The binder covers a mostly helical surface of the manganese transport regulator from Bacillaceae. Part of this surface offers tyrosine, valine, leucine and phenylalanine side chains for nonpolar packing, and around them lie glutamates, lysine, arginines and other polar groups. The binder is a nanobody of 118 residues, and both chains are numbered sequentially, without an antibody numbering scheme.

Target sequence: MERGAYSVVSPSEERYLEEIYYQVLENGYARISHIAKSLNVGVPSASRMAGRLSSQGYLDYEPYGIINLTKKGFAIGRELERNHKVLENFFRLVKLEEALIQQEVKNIEHHISSEAVGKIKAYLEMHTKMKS

Starting nanobody: EVQLVESGGGVVQPGGSLRLSCAASGFVFKYHPMYWYRQAAGIERELIATIKEDGGTKYVDSVKGRFTISRDNSENTMYLQMNSLRAEDTGLYYCARERYYYSGLMYWGQGTLVTVSS

Structure prediction before any mutation:
Amino acid sequence: MERGAYSVVSPSEERYLEEIYYQVLENGYARISHIAKSLNVGVPSASRMAGRLSSQGYLDYEPYGIINLTKKGFAIGRELERNHKVLENFFRLVKLEEALIQQEVKNIEHHISSEAVGKIKAYLEMHTKMKS
Amino acid sequence: EVQLVESGGGVVQPGGSLRLSCAASGFVFKYHPMYWYRQAAGIERELIATIKEDGGTKYVDSVKGRFTISRDNSENTMYLQMNSLRAEDTGLYYCARERYYYSGLMYWGQGTLVTVSS
């Protein structure tokens, strides 16, 4: 059986893929050193994780510590971005303070199933329509 | 640095047409949904058209059928073709891109003025 409704990558792998995704969106590539700094981890840890993600087909290594996403990795990154926004908007709907929203989304976003996020999204869409 | 530069605004009579352009730089344009907003005097900016990275489009009812949003990823440019213009379309037109991690915040251009008057 596949991993059910959860991602085929671990929460730690998702955290890395998400960060790499945003750097690729902005700059066209990511750097291991920048990823390590953004995630507050050591460069050796970031390098090991990047190697694991590469062997799974999510990343391509380029010279000088530069990495990019494969089509497979990009697709996961985009799904993670969409889920992040759904969770942010949910916390905003329930009036969580803006300063806490990012922290709380980061605490849960890699530990919640795609099915659960989908239900939250449907709920948000219903309440947005009721407000217009 | 993200830069969005609108052009193509001007003065036109009701029923006329204009084509707006938004030149983008400082990011990988093809990866991002893009938006047109407009702002009439004394009111808040309103979203009028959206184009996804894959070309899918959405419009508000007030412009649907009259305006066409498009993009050319090879030229890093978004367009808004405005036909059958009305006095109510007068305003400052902005292109925009979302800021990720900052939900609700946008990168904005400086705007291009469209005046529809007889």
């Amino acid at each position: 059986m596949e991993r059910g409704a959860y991602s085929v990558v671990s929460p730690s792998e998702e955290r890395y893929l998400e960060e790499i995704y945003y750097q690729v969106l902005e700059n066209g590539y990511a750097r291991i050193s920048h990823i390590a700094k953004s995630l507050n981890v050591g460069v050796p840890s970031a390098s090991r994780m990047a190697g694991r993600l590469s062997s799974q087909g999510y990343l391509d290594y380029e010279p000088y510590g530069i990495i990019n996403l494969t089509k497979k990795g990009f697709a996961i990154g985009r799904e993670l971005e969409r889920n992040h926004k759904v969770l942010e908007n949910f916390f905003r709907l329930v009036k969580l303070e803006e300063a806490l929203i990012q922290q709380e989304v980061k605490n849960i976003e890699h530990h919640i199933s795609s099915e659960a996020v989908g239900k939250i999204k449907a709920y948000l869409e219903m309440h947005t329509k009721m407000k217009s | 640095e993200v830069q969005l530069v609108e052009s193509g605004g001007g003065v036109v009579q009701p029923g006329g047409s204009l084509r707006l352009s938004c030149a983008a730089s400082g990011f990988v344009f093809k990866y991002h949904p893009m938006y047109w907003y407009r702002q009439a005097a004394g009111i808040e900016r309103e979203l009028i058209a959206t184009i996804k990275e894959d070309g899918g489009t959405k419009y508000v009812d007030s412009v649907k059928g009259r305006f066409t949003i498009s993009r050319d990823n090879s030229e890093n440019t978004m367009y808004l073709q405005m036909n059958s213009l009305r006095a109510e379309d007068t305003g400052l037109y902005y292109c925009a891109r979302e800021r990720y991690y900052y939900s609700g915040l946008m990168y904005w251009g400086q705007g291009t003025l469209v005046t529809v008057s007889s």

Every structure and every change in binding described here is a prediction, and none has been measured.

At the outset, the nanobody's CDR1 loop lies against target Val24, Leu25 and Phe74, while Glu53 in CDR2 pairs with target Arg78. CDR3 reaches from target Tyr22 and Glu26 across to Glu81, Lys85 and Glu88. Each round alters the template, meaning the best design so far, and is judged against it.

## Round 1: His32 to Pro

Changing binder His32 to Pro in CDR1 is predicted to destabilize the complex. In the template, the histidine rests against target Leu25 and hydrogen-bonds to its backbone. Proline cannot donate a hydrogen bond, and its ring restricts the loop's shape. Either could explain the loss, although the variant cannot be placed reliably on the target. His32 stays.

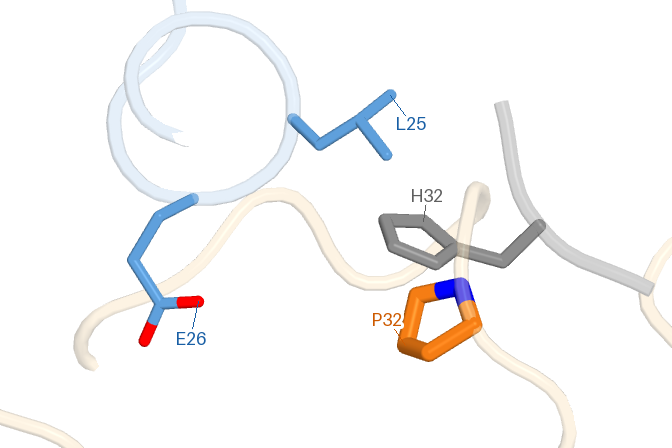
Binder His32 to Pro beside target Leu25 and Glu26, with the old side chain in gray, the new one in orange and target residues in blue. The close-ups each come from a single predicted structure, whose polar contacts are dashed; the text goes by what most predictions agree on, which may be fewer bonds.

## Round 2: Tyr31 to Asn, Tyr101 to Phe

Two binder substitutions come together, Tyr31 to Asn in CDR1 and Tyr101 to Phe in CDR3, and predicted affinity decreases sharply. Tyr31 normally covers target Val24, Leu25 and Phe74, while Tyr101 leans on target Tyr22. Asparagine gives up a whole aromatic ring and phenylalanine only a hydroxyl, so chemistry casts more suspicion on position 31. With paired changes and no dependable structure, however, neither can be singled out. Both are dropped.

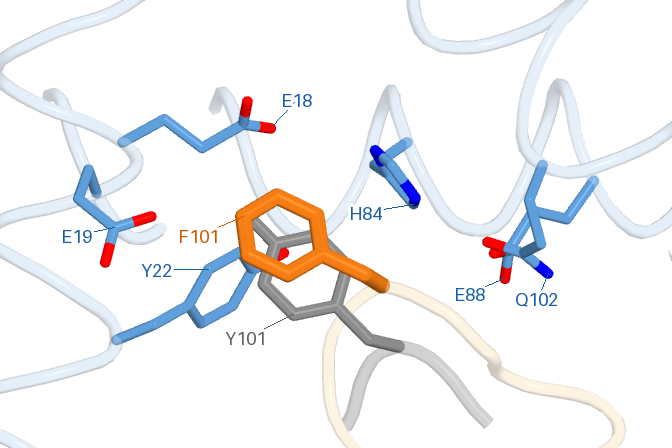
Binder Tyr101 to Phe, with target residues including Glu18, Tyr22 and His84.

## Round 3: Glu98 to Lys

With Glu98 to Lys in CDR3, the nanobody is predicted to bind much more weakly. The glutamate forms a salt bridge with target Lys85, and a lysine in its place would set one positive charge against another. The variant's position is uncertain, so this repulsion is an inference from the template, which remains unchanged.

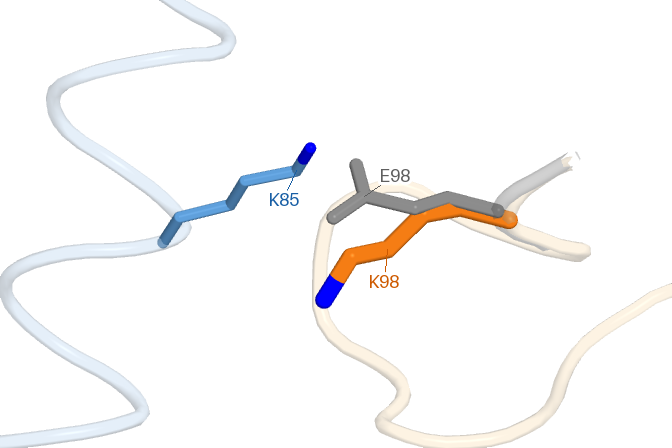
Binder Glu98 to Lys near target Lys85, with the variant laid onto the template's pose.

## Round 4: Arg97 to Met

The neighbouring CDR3 substitution, Arg97 to Met, gives a far poorer predicted binder. Arg97 pairs with the negative charge of target Glu26. Methionine is also long and flexible, but it is neutral and cannot make that salt bridge. No trustworthy arrangement emerges for the variant, though the result suggests that length alone is insufficient here. The arginine is retained.

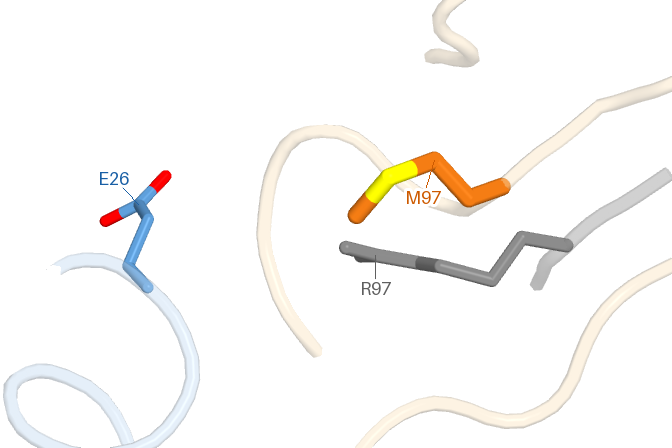
Binder Arg97 to Met opposite target Glu26.

## Round 5: Tyr31 to Ile

Binder Tyr31 to Ile is predicted to destabilize the complex greatly. Isoleucine might seem suited to the nonpolar patch of target Val24, Leu25 and Phe74, but it is shorter than tyrosine and branches close to the backbone. It probably cannot cover the area that a flat ring does, although its own contacts are unresolved. The template keeps Tyr31.

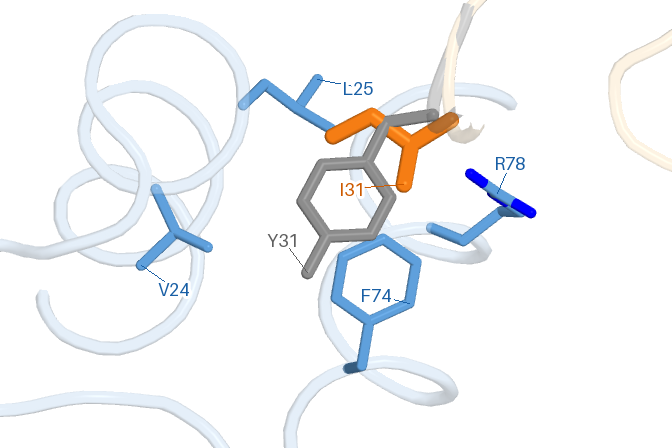
Binder Tyr31 to Ile, overlaid on the template's pose, with target Val24, Leu25, Phe74 and Arg78.

## Round 6: Tyr100 to Pro, Tyr101 to Gln

When CDR3 takes both Tyr100 to Pro and Tyr101 to Gln, predicted affinity increases. Tyr100 lay against target Tyr22, Leu25, Glu81 and Lys85 and hydrogen-bonded to Glu81. Proline keeps only the packing against Tyr22 and Leu25, while Gln101 touches target Tyr22 as its predecessor did. Elsewhere, binder Val28 now meets target Asn27, and the backbone of binder Ser103 gains a hydrogen bond to target Glu88.

A local loss of contacts can thus accompany an overall gain. Proline may hold the loop in a useful shape, but the effects of the two substitutions cannot be separated. Both enter the template.

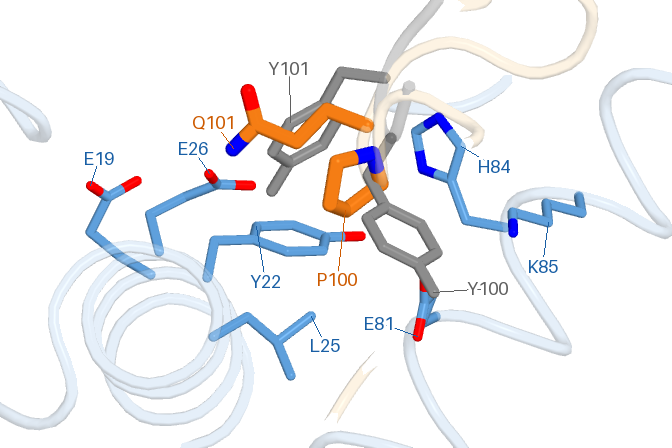
Binder Tyr100 to Pro and Tyr101 to Gln, with target residues including Tyr22, Leu25, Glu81 and Lys85.

## Round 7: His32 to Trp

On the new template, His32 to Trp in CDR1 makes a poorer predicted binder. Tryptophan preserves both the packing against target Leu25 and the hydrogen bond to its backbone, and also reaches target Glu26. Binder Gln101 additionally meets target His84, and binder Ser103 hydrogen-bonds to target Arg92. These contacts do not explain the decline, a reminder that a busier interface need not be a more stable one. Histidine remains.

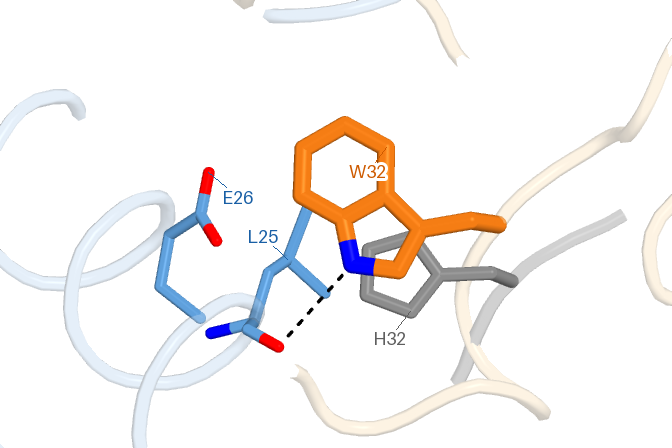
Binder His32 to Trp next to target Leu25 and Glu26.

## Round 8: Tyr31 to Asp

After binder Tyr31 to Asp, predicted affinity decreases steeply, and the nanobody has no well-defined placement. The substitution removes the ring from target Val24, Leu25 and Phe74 and offers a short, charged group instead. Taking a carboxylate out of water is costly, and this nonpolar patch probably gives little in return. The substitution is discarded.

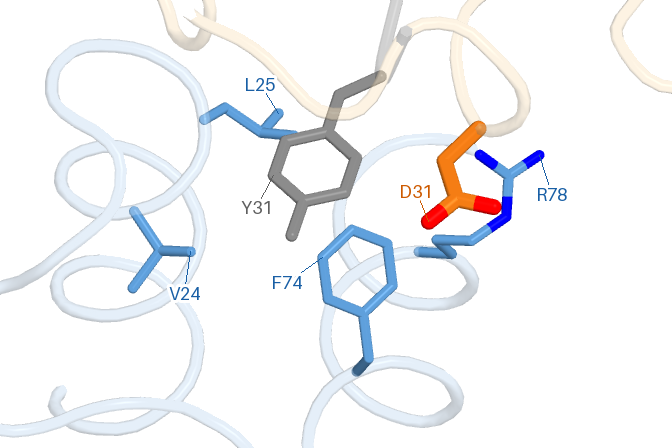
Binder Tyr31 to Asp among target Val24, Leu25, Phe74 and Arg78.

## Round 9: Phe27 to Thr

Binder Phe27 to Thr in CDR1 leaves predicted affinity essentially unchanged. The phenylalanine only grazes target Glu26, whereas threonine hydrogen-bonds to it, and the backbone of binder Ser103 gains a bond to target Arg92. Exposed hydrogen bonds often just replace bonds to water, which may be why these bring no clear benefit. The template keeps Phe27.

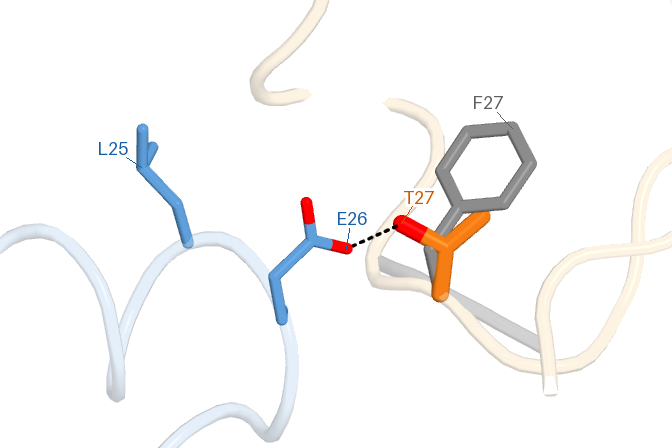
Binder Phe27 to Thr near target Leu25 and Glu26.

## Round 10: Val28 to Asn

The variant carrying Val28 to Asn in CDR1 is predicted to bind far more weakly. Valine sits against target Asn27, near the end of a helix. Asparagine is similar in size but polar, and it prefers different backbone conformations, so it may disturb either that packing or the shape of CDR1. The modelled complex is too uncertain to say which, and Val28 stays.

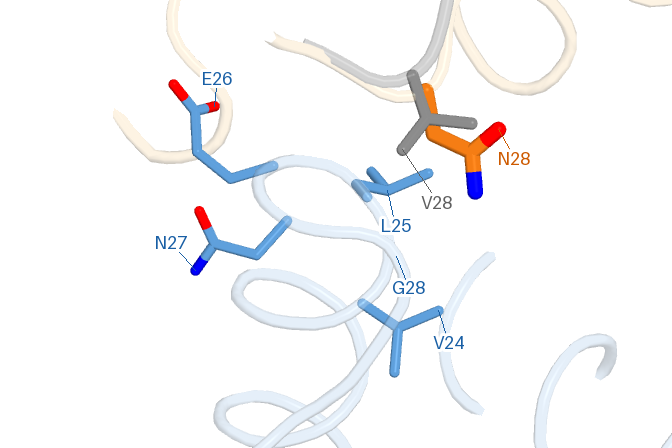
Binder Val28 to Asn alongside the target stretch from Val24 to Gly28.

## Round 11: Gln101 to Phe

Binder Gln101 to Phe in CDR3 is predicted to stabilize the complex. Glutamine packed only against target Tyr22, whereas phenylalanine settles among target Glu18, Tyr21, Tyr22, Glu81 and His84, and its backbone hydrogen-bonds to Glu81 and His84. The ring appears to fill a space between helices, where aromatic neighbours and the carbon portions of glutamates can surround it. Phe101 is carried forward.

The same residue appeared in round 2. Its showing here adds to the suspicion on Asn31, although position 100 was then still tyrosine and the comparison is imperfect.

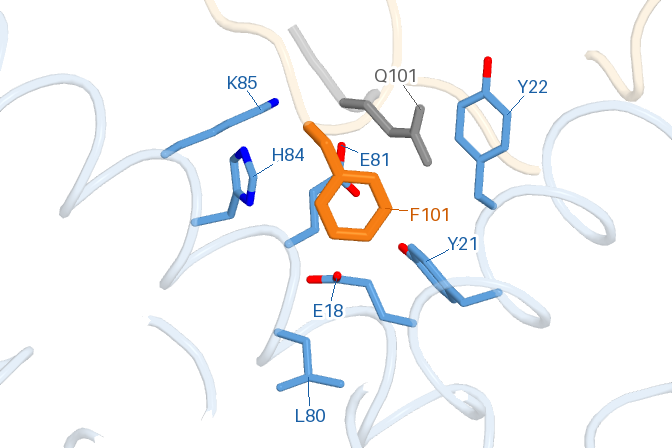
Binder Gln101 to Phe, with target residues including Glu18, Tyr21, Tyr22, Glu81 and His84.

## Round 12: Val28 to Trp, Ser103 to Thr

Combining Val28 to Trp in CDR1 with Ser103 to Thr in CDR3 yields a much poorer predicted binder. In this template, binder Val28 only brushes the target from Val24 to Gly28, while Ser103 hydrogen-bonds to target Glu88 through both backbone and side chain. Tryptophan may be too bulky, or threonine's extra methyl may upset the bonding geometry. Without a reliable structure or separate variants, the cause stays open. Neither substitution is kept.

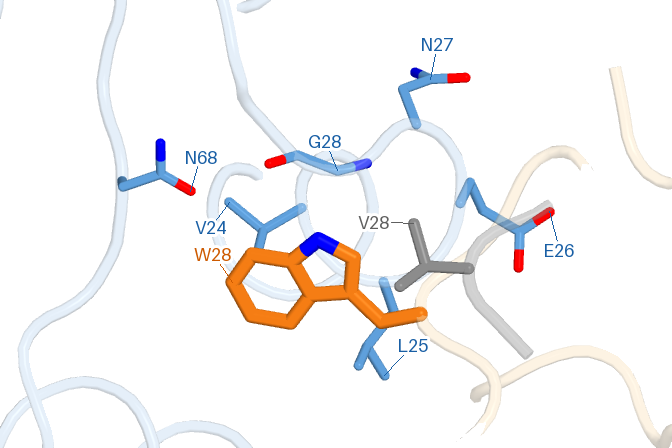
Binder Val28 to Trp beside target Val24 through Gly28 and Asn68.

## Round 13: Tyr102 to Asp

With Tyr102 to Asp in CDR3, the nanobody is predicted to bind much more tightly. The tyrosine rested against target Gln102, which happens to share its number. Aspartate keeps that contact and adds a hydrogen bond, as suits a carboxylate facing an amide. Binder Val28 now packs against target Leu25 and forms a backbone-to-backbone hydrogen bond with it, and binder Arg99 comes to lie on target Tyr22.

There are apparent costs: Asp102 sits near the like charge of target Glu88, and binder Phe101 loses its backbone bond to target Glu81. The large gain may therefore reflect better seating of both loops as well as the local bond. Asp102 joins the template.

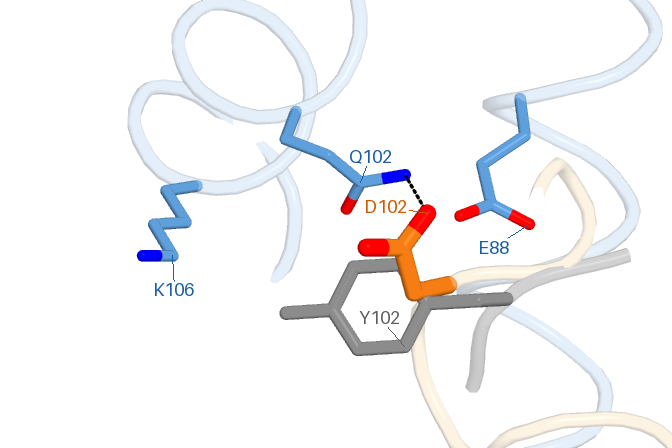
Binder Tyr102 to Asp with target Glu88, Gln102 and Lys106.

## Round 14: Tyr31 to Val, Ser103 to Tyr

Together, binder Tyr31 to Val and Ser103 to Tyr are predicted to destabilize the complex severely. Valine again removes the ring that covers target Val24, Leu25 and Phe74. Ser103 by now fits against target Lys85 and hydrogen-bonds to target Glu88 and Arg92, an arrangement that the much longer tyrosine is unlikely to reproduce. Either change could be responsible, and the variant's contacts cannot be assigned with confidence. The template stands.

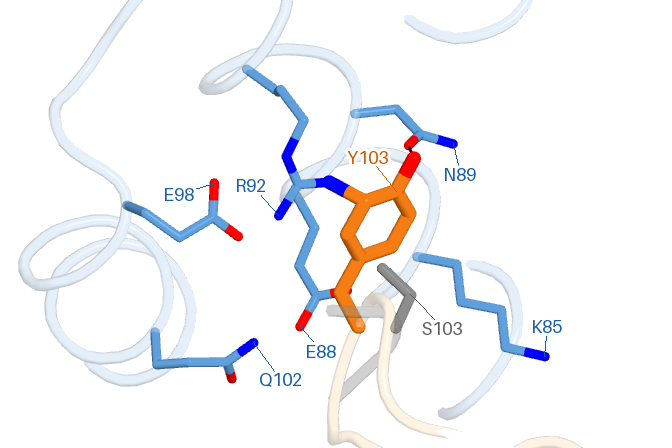
Binder Ser103 to Tyr, with target residues including Lys85, Glu88 and Arg92.

## Round 15: Val28 to Leu, Arg99 to Phe

Pairing Val28 to Leu in CDR1 with Arg99 to Phe in CDR3 decreases predicted affinity by a wide margin. Binder Val28 lies against target Leu25 and Asn27, and a longer side chain could displace its backbone bond to Leu25. Binder Arg99 both rests on and hydrogen-bonds to target Tyr22, and phenylalanine could preserve only the packing. No clear binding geometry emerges to distinguish these possibilities, and both substitutions are set aside.

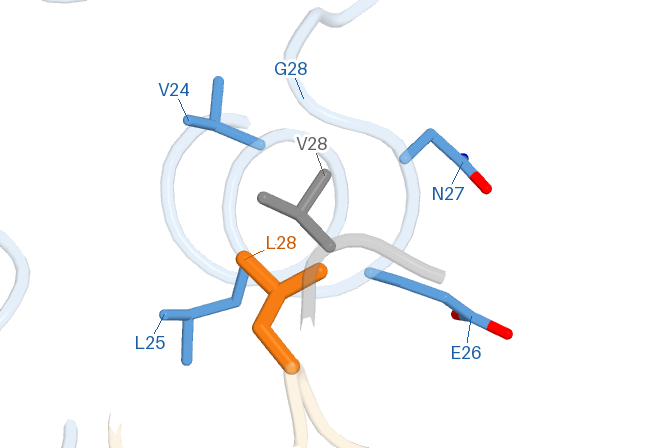
Binder Val28 to Leu next to target Val24 through Gly28.

## The best design and what the target favors

The best design is the template from round 13. It differs from the start by Tyr100 to Pro, Tyr101 to Phe and Tyr102 to Asp, is predicted to bind far more tightly, and has a confidently modelled interface.

Final nanobody: EVQLVESGGGVVQPGGSLRLSCAASGFVFKYHPMYWYRQAAGIERELIATIKEDGGTKYVDSVKGRFTISRDNSENTMYLQMNSLRAEDTGLYYCARERPFDSGLMYWGQGTLVTVSS

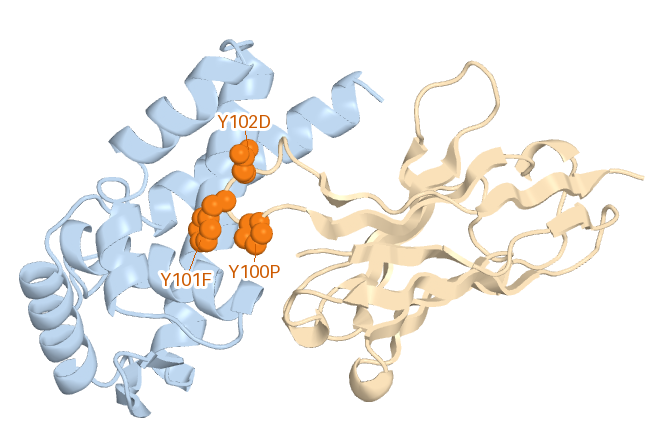
The whole final complex, with the target in pale blue, the binder in pale orange and the side chains that differ from the start as orange spheres.

In CDR1, the predictions favor a broad aromatic side chain at position 31, where tyrosine covers target Val24, Leu25 and Phe74. Every variant with a smaller residue there fares much worse, whether that residue is nonpolar, polar or charged. They also favor compact Val28 and His32 around target Leu25, with His32 preferred over both proline and tryptophan. Binder position 27 accepts either phenylalanine or threonine.

In CDR3, they favor complementary charges, with binder Arg97 facing target Glu26 and binder Glu98 facing target Lys85. Binder Arg99 and Pro100 lie on target Tyr22, though neither is tested alone. The clearest predicted gains come from an aromatic ring at binder position 101, between the target helices, and a short hydrogen-bond acceptor at 102, facing target Gln102. Small, polar Ser103 completes the loop's contacts at target Glu88 and Arg92.

The predictions argue against removing or reversing the paired charges, giving up the ring at binder position 31, or putting asparagine at 28. Extra bulk at 28 or 103 also looks risky, although that evidence comes only from paired substitutions.